Side-chain chemistry of a minibinder against a Bacillus HTH cro/C1-type domain-containing protein

A binder at this site has to cover a hydrophobic surface while accommodating the charges around it. The target, an HTH cro/C1-type domain-containing protein from Bacillus, presents helices rich in leucine, valine and aromatic residues, with several acidic side chains alongside.

Target sequence: MKTTVGQNIKKFRKSFGLTQEQLSDRTGLSRGQIKNWEVDRHEPDLESLKVLASFFNTSTDALLNFENRKEDELLELLFNDVQRAYEELDGRQQSRFAKQLALYVKMLRDNKDVL

The starting binder has 71 residues and three helices: SFEEYMAVARETLRRMRRRIDENGSDEEKREFRRDLEEEIREAAKSGSHAVRAIGRFFFKALLIFIRMRSR

The two are predicted to dock like this:
Amino acid sequence: MKTTVGQNIKKFRKSFGLTQEQLSDRTGLSRGQIKNWEVDRHEPDLESLKVLASFFNTSTDALLNFENRKEDELLELLFNDVQRAYEELDGRQQSRFAKQLALYVKMLRDNKDVL
Amino acid sequence: SFEEYMAVARETLRRMRRRIDENGSDEEKREFRRDLEEEIREAAKSGSHAVRAIGRFFFKALLIFIRMRSR
Repeated sequence: MKTTVGQNIKKFRKSFGLTQEQLSDRTGLSRGQIKNWEVDRHEPDLESLKVLASFFNTSTDALLNFENRKEDELLELLFNDVQRAYEELDGRQQSRFAKQLALYVKMLRDNKDVL
Repeated sequence: SFEEYMAVARETLRRMRRRIDENGSDEEKREFRRDLEEEIREAAKSGSHAVRAIGRFFFKALLIFIRMRSR
């Protein structure tokens, strides 16, 4: 309960490996707003929190409580990034990616009874 | 299809996460989380990084699971 929402936004941004400018570009939120939130000069409004939560593929509650984030929520961040990456590919790239994912799934299925 | 493969991958990794949570050492649980956070950062860089990140994470999670099972 000691972290501010601004500190948590910074932690989420850094966990994604993004600069403030890159987060601004990806979300459409102003870089100046992001800066002011992260240094606790201002608090984000609810709409901005929703944009950030949507971008980070999380809930506003998880954004506010980063340290309490469960591994299942983190798994969803990874899967949603993969989904977006797939949707941005052309058809040939999509086919190659789906084949690669199918190999990973087959490996997991083939080993679950042994493991 | 892609959506079917993604659904199976989600289910399998969540199951592995639960088994590690139930049966893993504190170090194995921390390793799973550190690996996951690393791959989230990698996936955010670009689409090609996201493709490689999910594959690497499957492998890392499987290695933790094998070590846990082998003791």

All structures and binding effects described here are computed with a model, and none is measured. Each trial modifies the best design so far and is compared with it, and every substitution is in the binder.

Trial 1. What happens with V8R in helix 1 and R33K in helix 2?

Result: The pair is predicted to be severely damaging. Binder Val8 lies against target Val105 and Arg109, while binder Arg33 touches target Leu74 and forms a salt bridge with Glu71. The variant cannot be placed reliably. A new positive charge beside target Arg109 may be unfavorable, but neither substitution is tested alone.

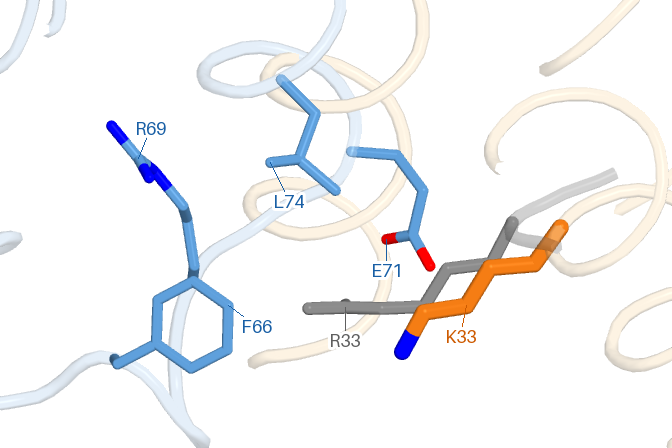
R33K laid onto the earlier pose, with the old side chain gray, the new one orange and target Phe66, Arg69, Glu71 and Leu74 blue. Each close-up shows one of several predicted models, with close polar atoms joined by dashes; the text goes by what most predictions agree on, which may be fewer bonds.

Trial 2. How does the binder fare with A44R in helix 2 and F65M in helix 3?

Result: It comes out ahead in the prediction, and both substitutions are carried forward. Binder Ala44 hardly reaches target Asp81, whereas the longer, positive arginine forms a salt bridge with it. Binder Met65 keeps phenylalanine's hydrophobic contact with target Leu115. Either change could supply the gain.

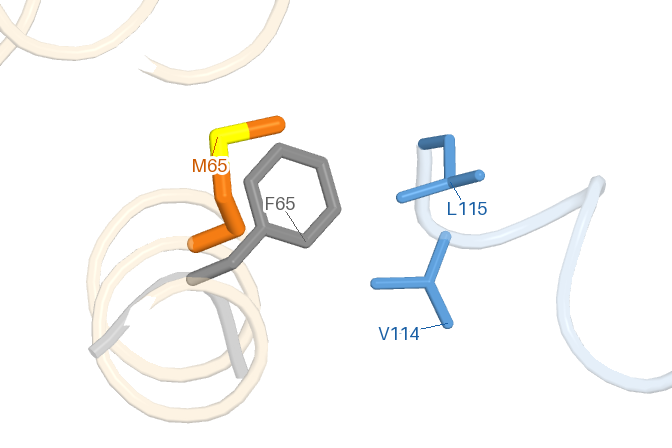
F65M beside target Val114 and Leu115.

Trial 3. What does G47Y do in the loop after helix 2?

Result: It is predicted to be tolerated, with no clear gain, and is not kept. Binder Gly47 grazes target Ala85 and Phe97, while the tyrosine rests against target Leu89. Extra contact from this loop seems to add little.

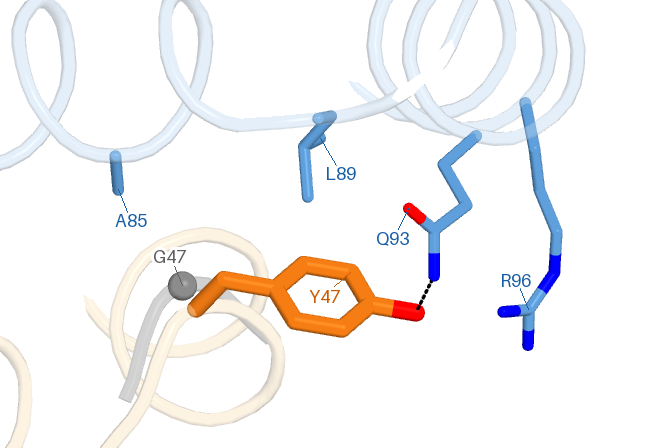
G47Y with target Ala85, Leu89, Gln93 and Arg96.

Trial 4. What is the effect of M16I in helix 1 with R69E in helix 3?

Result: The pair is expected to reduce affinity. Binder Met16 contacts target Leu115, but the shorter isoleucine only brushes target Leu108. Binder Arg69 donates hydrogen bonds to the backbone of target Asp113 and Val114, which glutamate cannot do. Both changes plausibly loosen the hold on the target's C-terminal end.

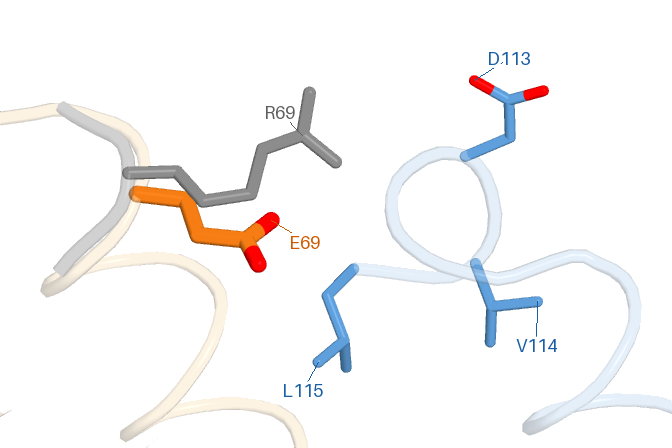
R69E near target Asp113, Val114 and Leu115.

Trial 5. What follows from L13Y in helix 1 and A50L in helix 3?

Result: The variant is far less likely to bind, by the model. Binder Leu13 sits against target Phe79, and binder Ala50 against target Val82. Both replacements are larger and may crowd these hydrophobic contacts, though no dependable structure emerges to show it.

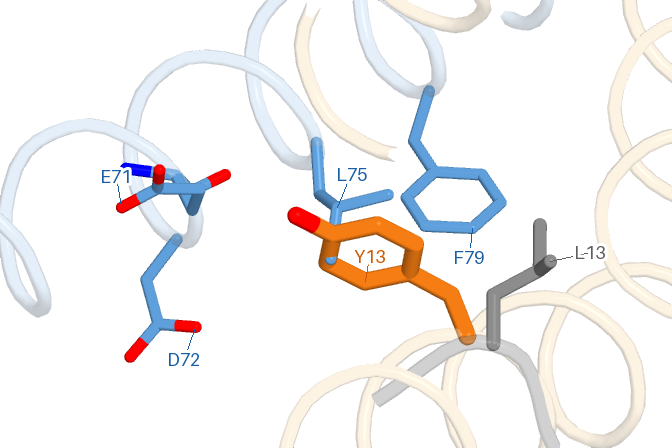
L13Y laid onto the earlier pose, with target Glu71, Asp72, Leu75 and Phe79.

Trial 6. How do A9M in helix 1 and R44N in helix 2 affect the design?

Result: The prediction is essentially unchanged, and neither is kept. Binder Ala9 only skims target Phe79, whereas methionine reaches target Tyr104. Neutral Asn44 on the binder gives up the salt bridge to target Asp81. A gain and a loss may cancel, or both may be small.

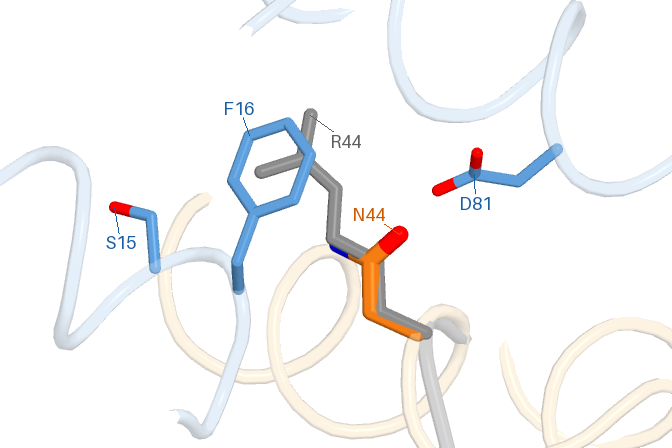
R44N with target Ser15, Phe16 and Asp81, the old binder laid onto the new pose.

Trial 7. What do V51S and F57T do in helix 3?

Result: The predicted effect is strongly negative. Binder Val51 meets target Phe97 and Gln100, and binder Phe57 lightly touches target Leu75 and Leu78. The variant's placement is uncertain. Small polar side chains may remove hydrophobic surface needed by the interface or by the binder's own core.

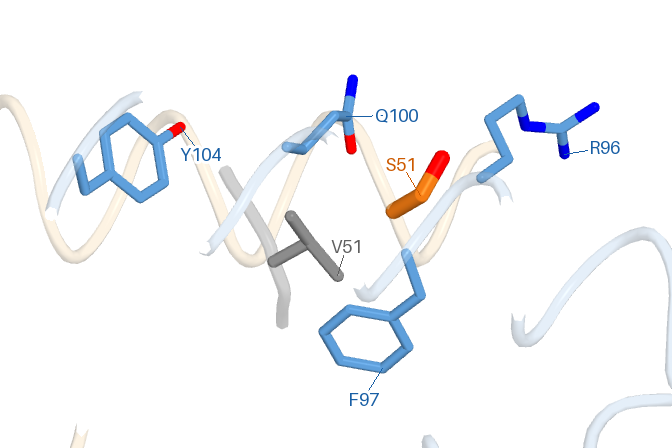
V51S laid onto the earlier pose, with target Arg96, Phe97, Gln100 and Tyr104.

Trial 8. What about F2E, at the start of helix 1?

Result: This substitution is expected to reduce affinity sharply. Binder Phe2 nestles among target Tyr86, Phe97 and Leu101, and with glutamate the model finds no convincing complex. The likely cause is that a charged group, costly to strip of water, replaces a ring suited to this hydrophobic cluster.

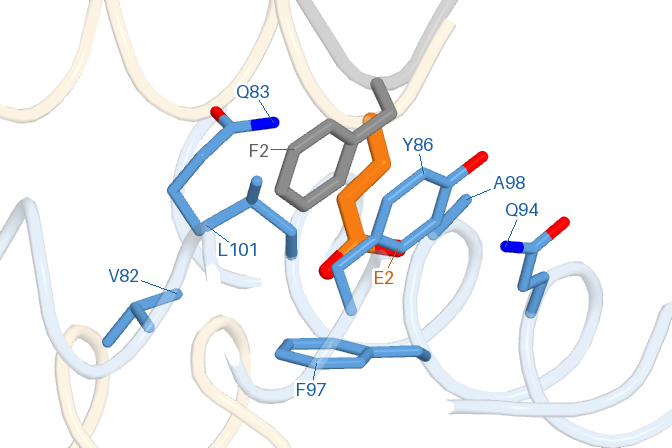
F2E laid onto the earlier pose, among target residues including Tyr86, Phe97 and Leu101.

Trial 9. How does helix 2 respond to L36M with R44N?

Result: The variant comes out behind in the prediction. Binder Leu36 contacts target Leu74, Leu75 and Leu78, and methionine trades Leu78 for Glu71. Binder Asn44 touches target Phe16 in place of the salt bridge to Asp81. Poorer coverage of the leucines, the lost charge pair or both may be responsible.

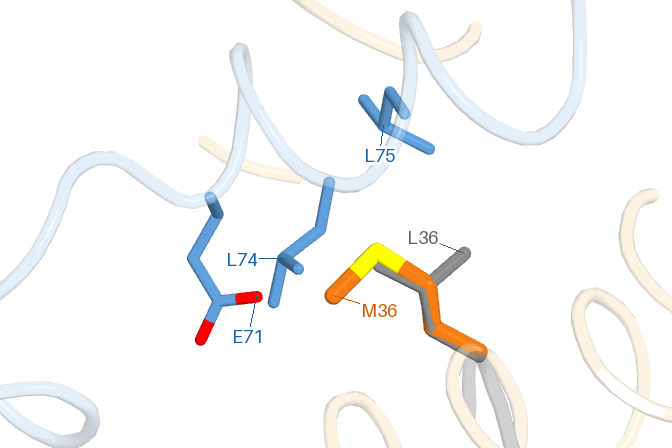
L36M with target Glu71, Leu74 and Leu75, the old binder laid onto the new pose.

Trial 10. What comes of A50M and G55V in helix 3?

Result: Together they are predicted to be highly damaging. Binder Ala50 adjoins target Val82, and binder Gly55 just reaches target Tyr104. The new contacts cannot be trusted. As in trial 5, added bulk may hold the helices apart, but position 50 again changes with a partner.

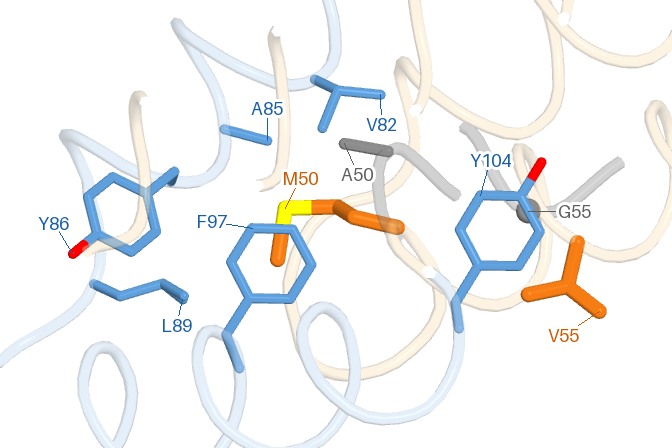
A50M and G55V among target residues including Val82, Phe97 and Tyr104.

Trial 11. What happens with R19A in helix 1 and L36R in helix 2?

Result: The predicted effect is negative. Binder Ala19 loses arginine's hydrogen bond to the backbone of target Leu115. Binder Arg36 gains a salt bridge with target Glu71 and still touches Leu74 and Leu75, but leaves Leu78. The new charge pair may not repay the loss of leucine's fit.

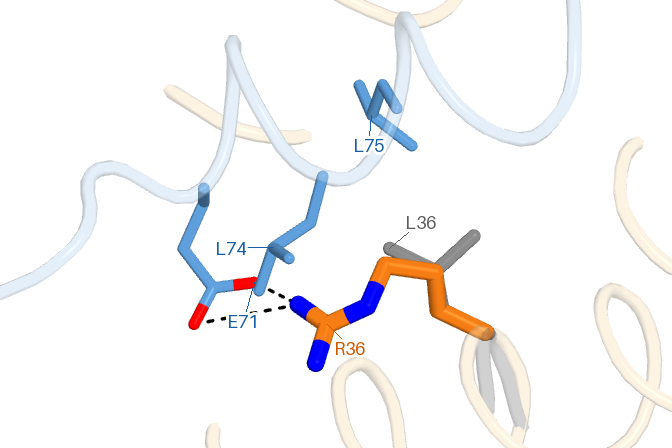
L36R with target Glu71, Leu74 and Leu75, the old binder laid onto the new pose.

Trial 12. How do M6I in helix 1 and V51I in helix 3 fare?

Result: They come out level in the prediction and are not kept. Binder residue 6 retains target Phe79 and Leu101 but loses Val82. Binder residue 51 retains target Phe97 but loses Gln100. Preserving hydrophobic character appears sufficient for this pair.

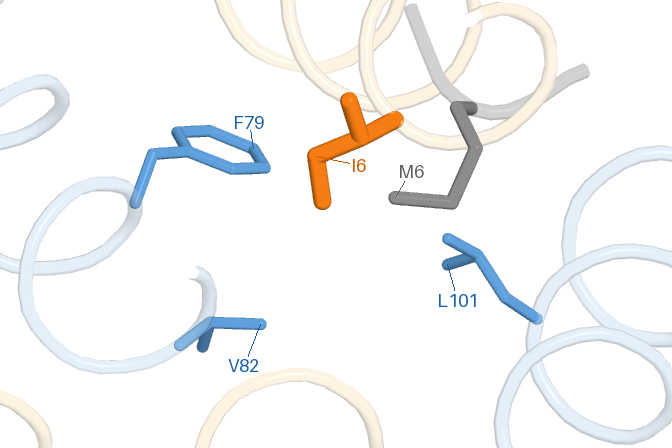
M6I beside target Phe79, Val82 and Leu101.

Trial 13. What does A9M in helix 1 do alongside F58A in helix 3?

Result: The pair is expected to enhance affinity greatly, and both are carried forward. Binder residue 9 goes from a glancing contact with target Phe79 to lying against Tyr104 and Leu108. Binder Ala58 still touches target Leu108, as phenylalanine did. Since A9M brings no net gain in trial 6, removing the ring may make room for methionine, although F58A is never tested alone.

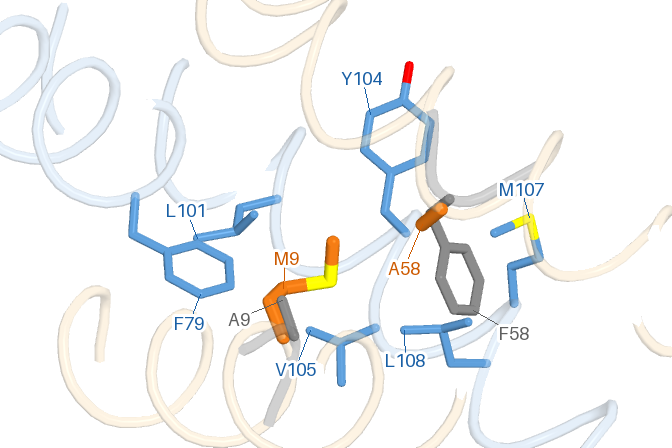
F58A and A9M among target residues including Phe79, Tyr104 and Leu108.

Trial 14. What is the effect of E39A in helix 2?

Result: It is predicted to be advantageous and joins the best design so far. Binder Glu39 makes only marginal contact with target Leu78, while alanine settles against it. A small, nonpolar, helix-favoring residue probably suits this leucine better than a carboxylate does.

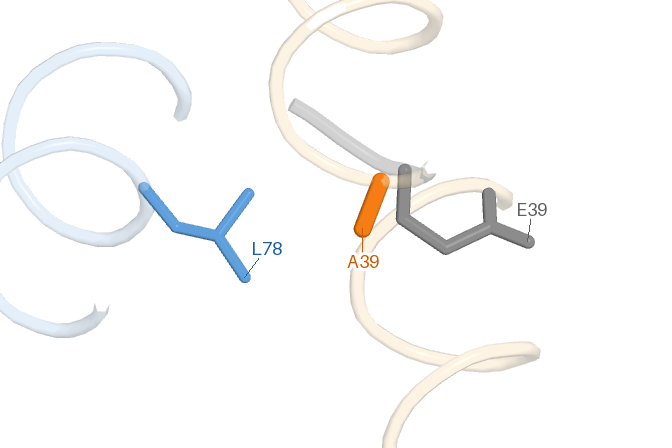
E39A beside target Leu78, the old binder laid onto the new pose.

Trial 15. What follows from R44P in helix 2 and I66E in helix 3?

Result: The pair is predicted to be tolerated but is not kept. Binder Pro44 touches target Lys14 and gives up the salt bridge to Asp81. Binder Glu66 retains little of isoleucine's contact with target Val114. New contacts, including a salt bridge from binder Arg69 to target Asp113, may compensate, but they do not explain why a helix-disrupting proline is accepted.

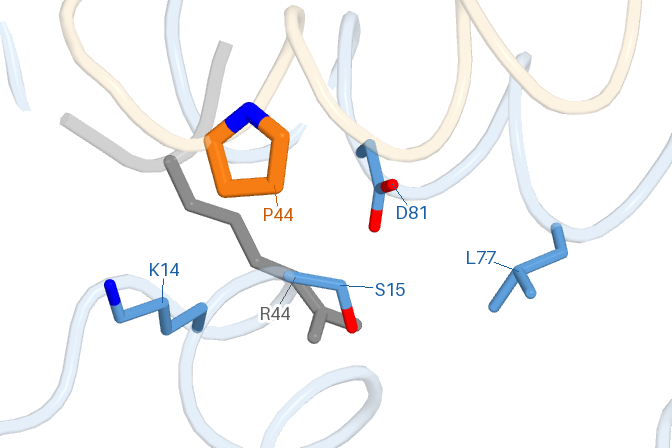
R44P with target Lys14, Ser15, Leu77 and Asp81.

Trial 16. What does the charge reversal R17E do in helix 1?

Result: Predicted binding stays about the same, so the arginine remains. Binder Glu17 loses the salt bridge to target Asp72 and sits near the like charge of Glu71, while still touching Leu75. A regained salt bridge between binder Arg10 and target Glu76 may offset this.

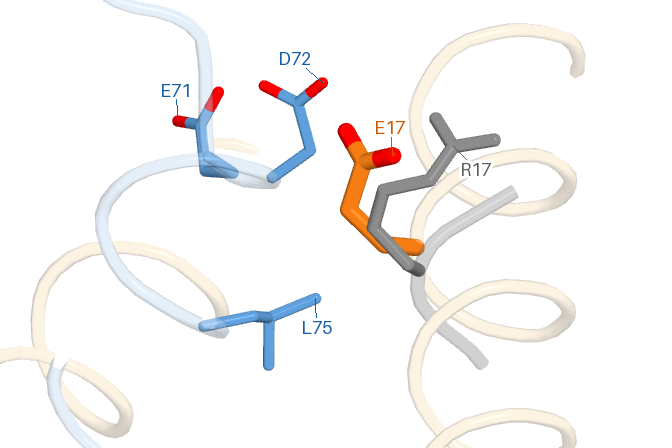
R17E beside target Glu71, Asp72 and Leu75.

Trial 17. What about K45A in helix 2 and S48H in the following loop?

Result: The predicted effect is neutral, and neither is kept. Binder residue 45 has no consistent target contact in either form. Binder His48, like serine, only skirts target Leu89 and Phe97, adding a faint touch on Gln93. Both positions seem peripheral.

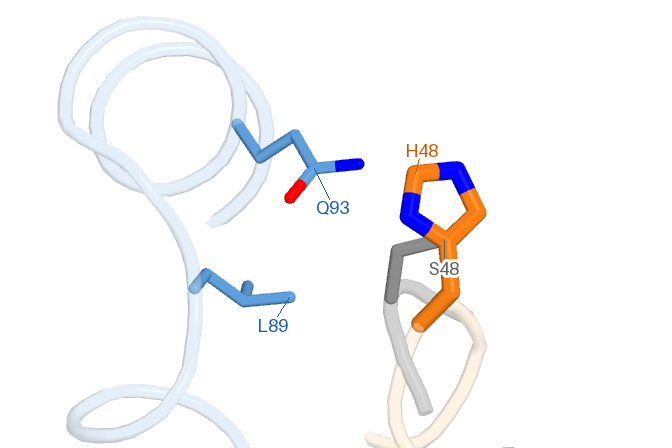
S48H with target Leu89 and Gln93, the old binder laid onto the new pose.

Trial 18. How does R19E in helix 1 fare?

Result: The variant is about as likely to bind, by the model, and is not kept. Binder Arg19 hydrogen-bonds to the backbone of target Leu115, while glutamate makes no lasting contact. That bond appears dispensable, suggesting that L36R is the costlier substitution in trial 11.

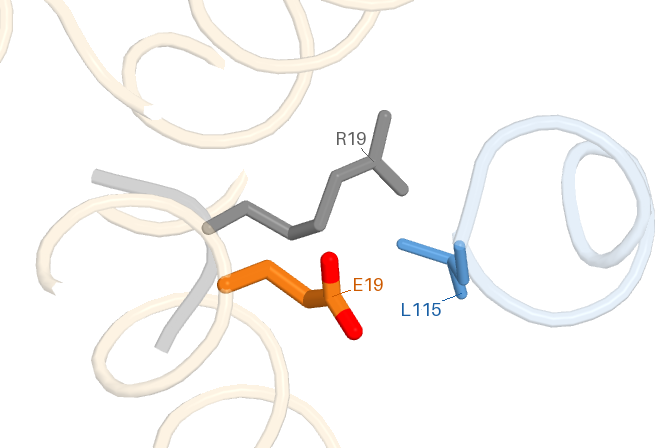
R19E near target Leu115.

The best design overall carries A9M, E39A, A44R, F58A and F65M. It comes out far ahead of the start in the prediction, with a confidently modelled interface.

Final sequence: SFEEYMAVMRETLRRMRRRIDENGSDEEKREFRRDLEEAIREARKSGSHAVRAIGRFAFKALLIMIRMRSR

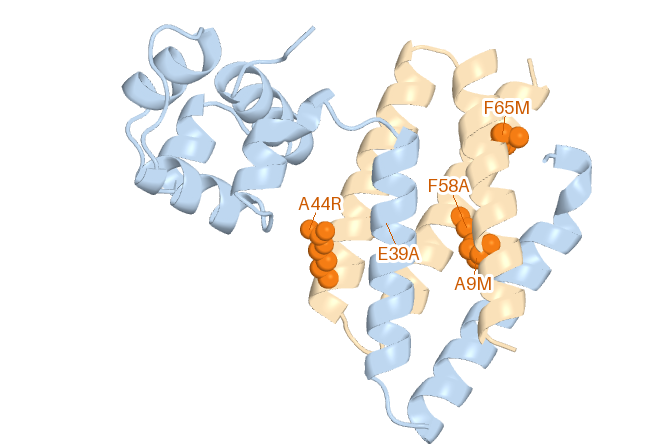
The final complex, with the target pale blue, the binder pale orange and side chains that differ from the start as orange spheres.

The predictions favor a closely fitted hydrophobic face. On the binder, this means a ring at position 2 for target Tyr86, Phe97 and Leu101, and nonpolar side chains at 6 and 51 for target Phe79 and Phe97 respectively. Binder Leu36 and Ala39 suit the patch around target Leu78, and binder Met9 paired with Ala58 suits target Tyr104 and Leu108. Binder Met16 and Arg69 are favored, as a pair, at the target's C-terminal end.

The polar contacts of binder arginines 17, 19 and 44 appear more negotiable. The clearest thing to avoid is a negative charge at binder position 2. With less certainty, because these substitutions come in pairs, the predictions also disfavor arginine at 8, added bulk at 13, 50 or 55, small polar residues at 51 and 57, and replacements at 36 that lose contact with target Leu78.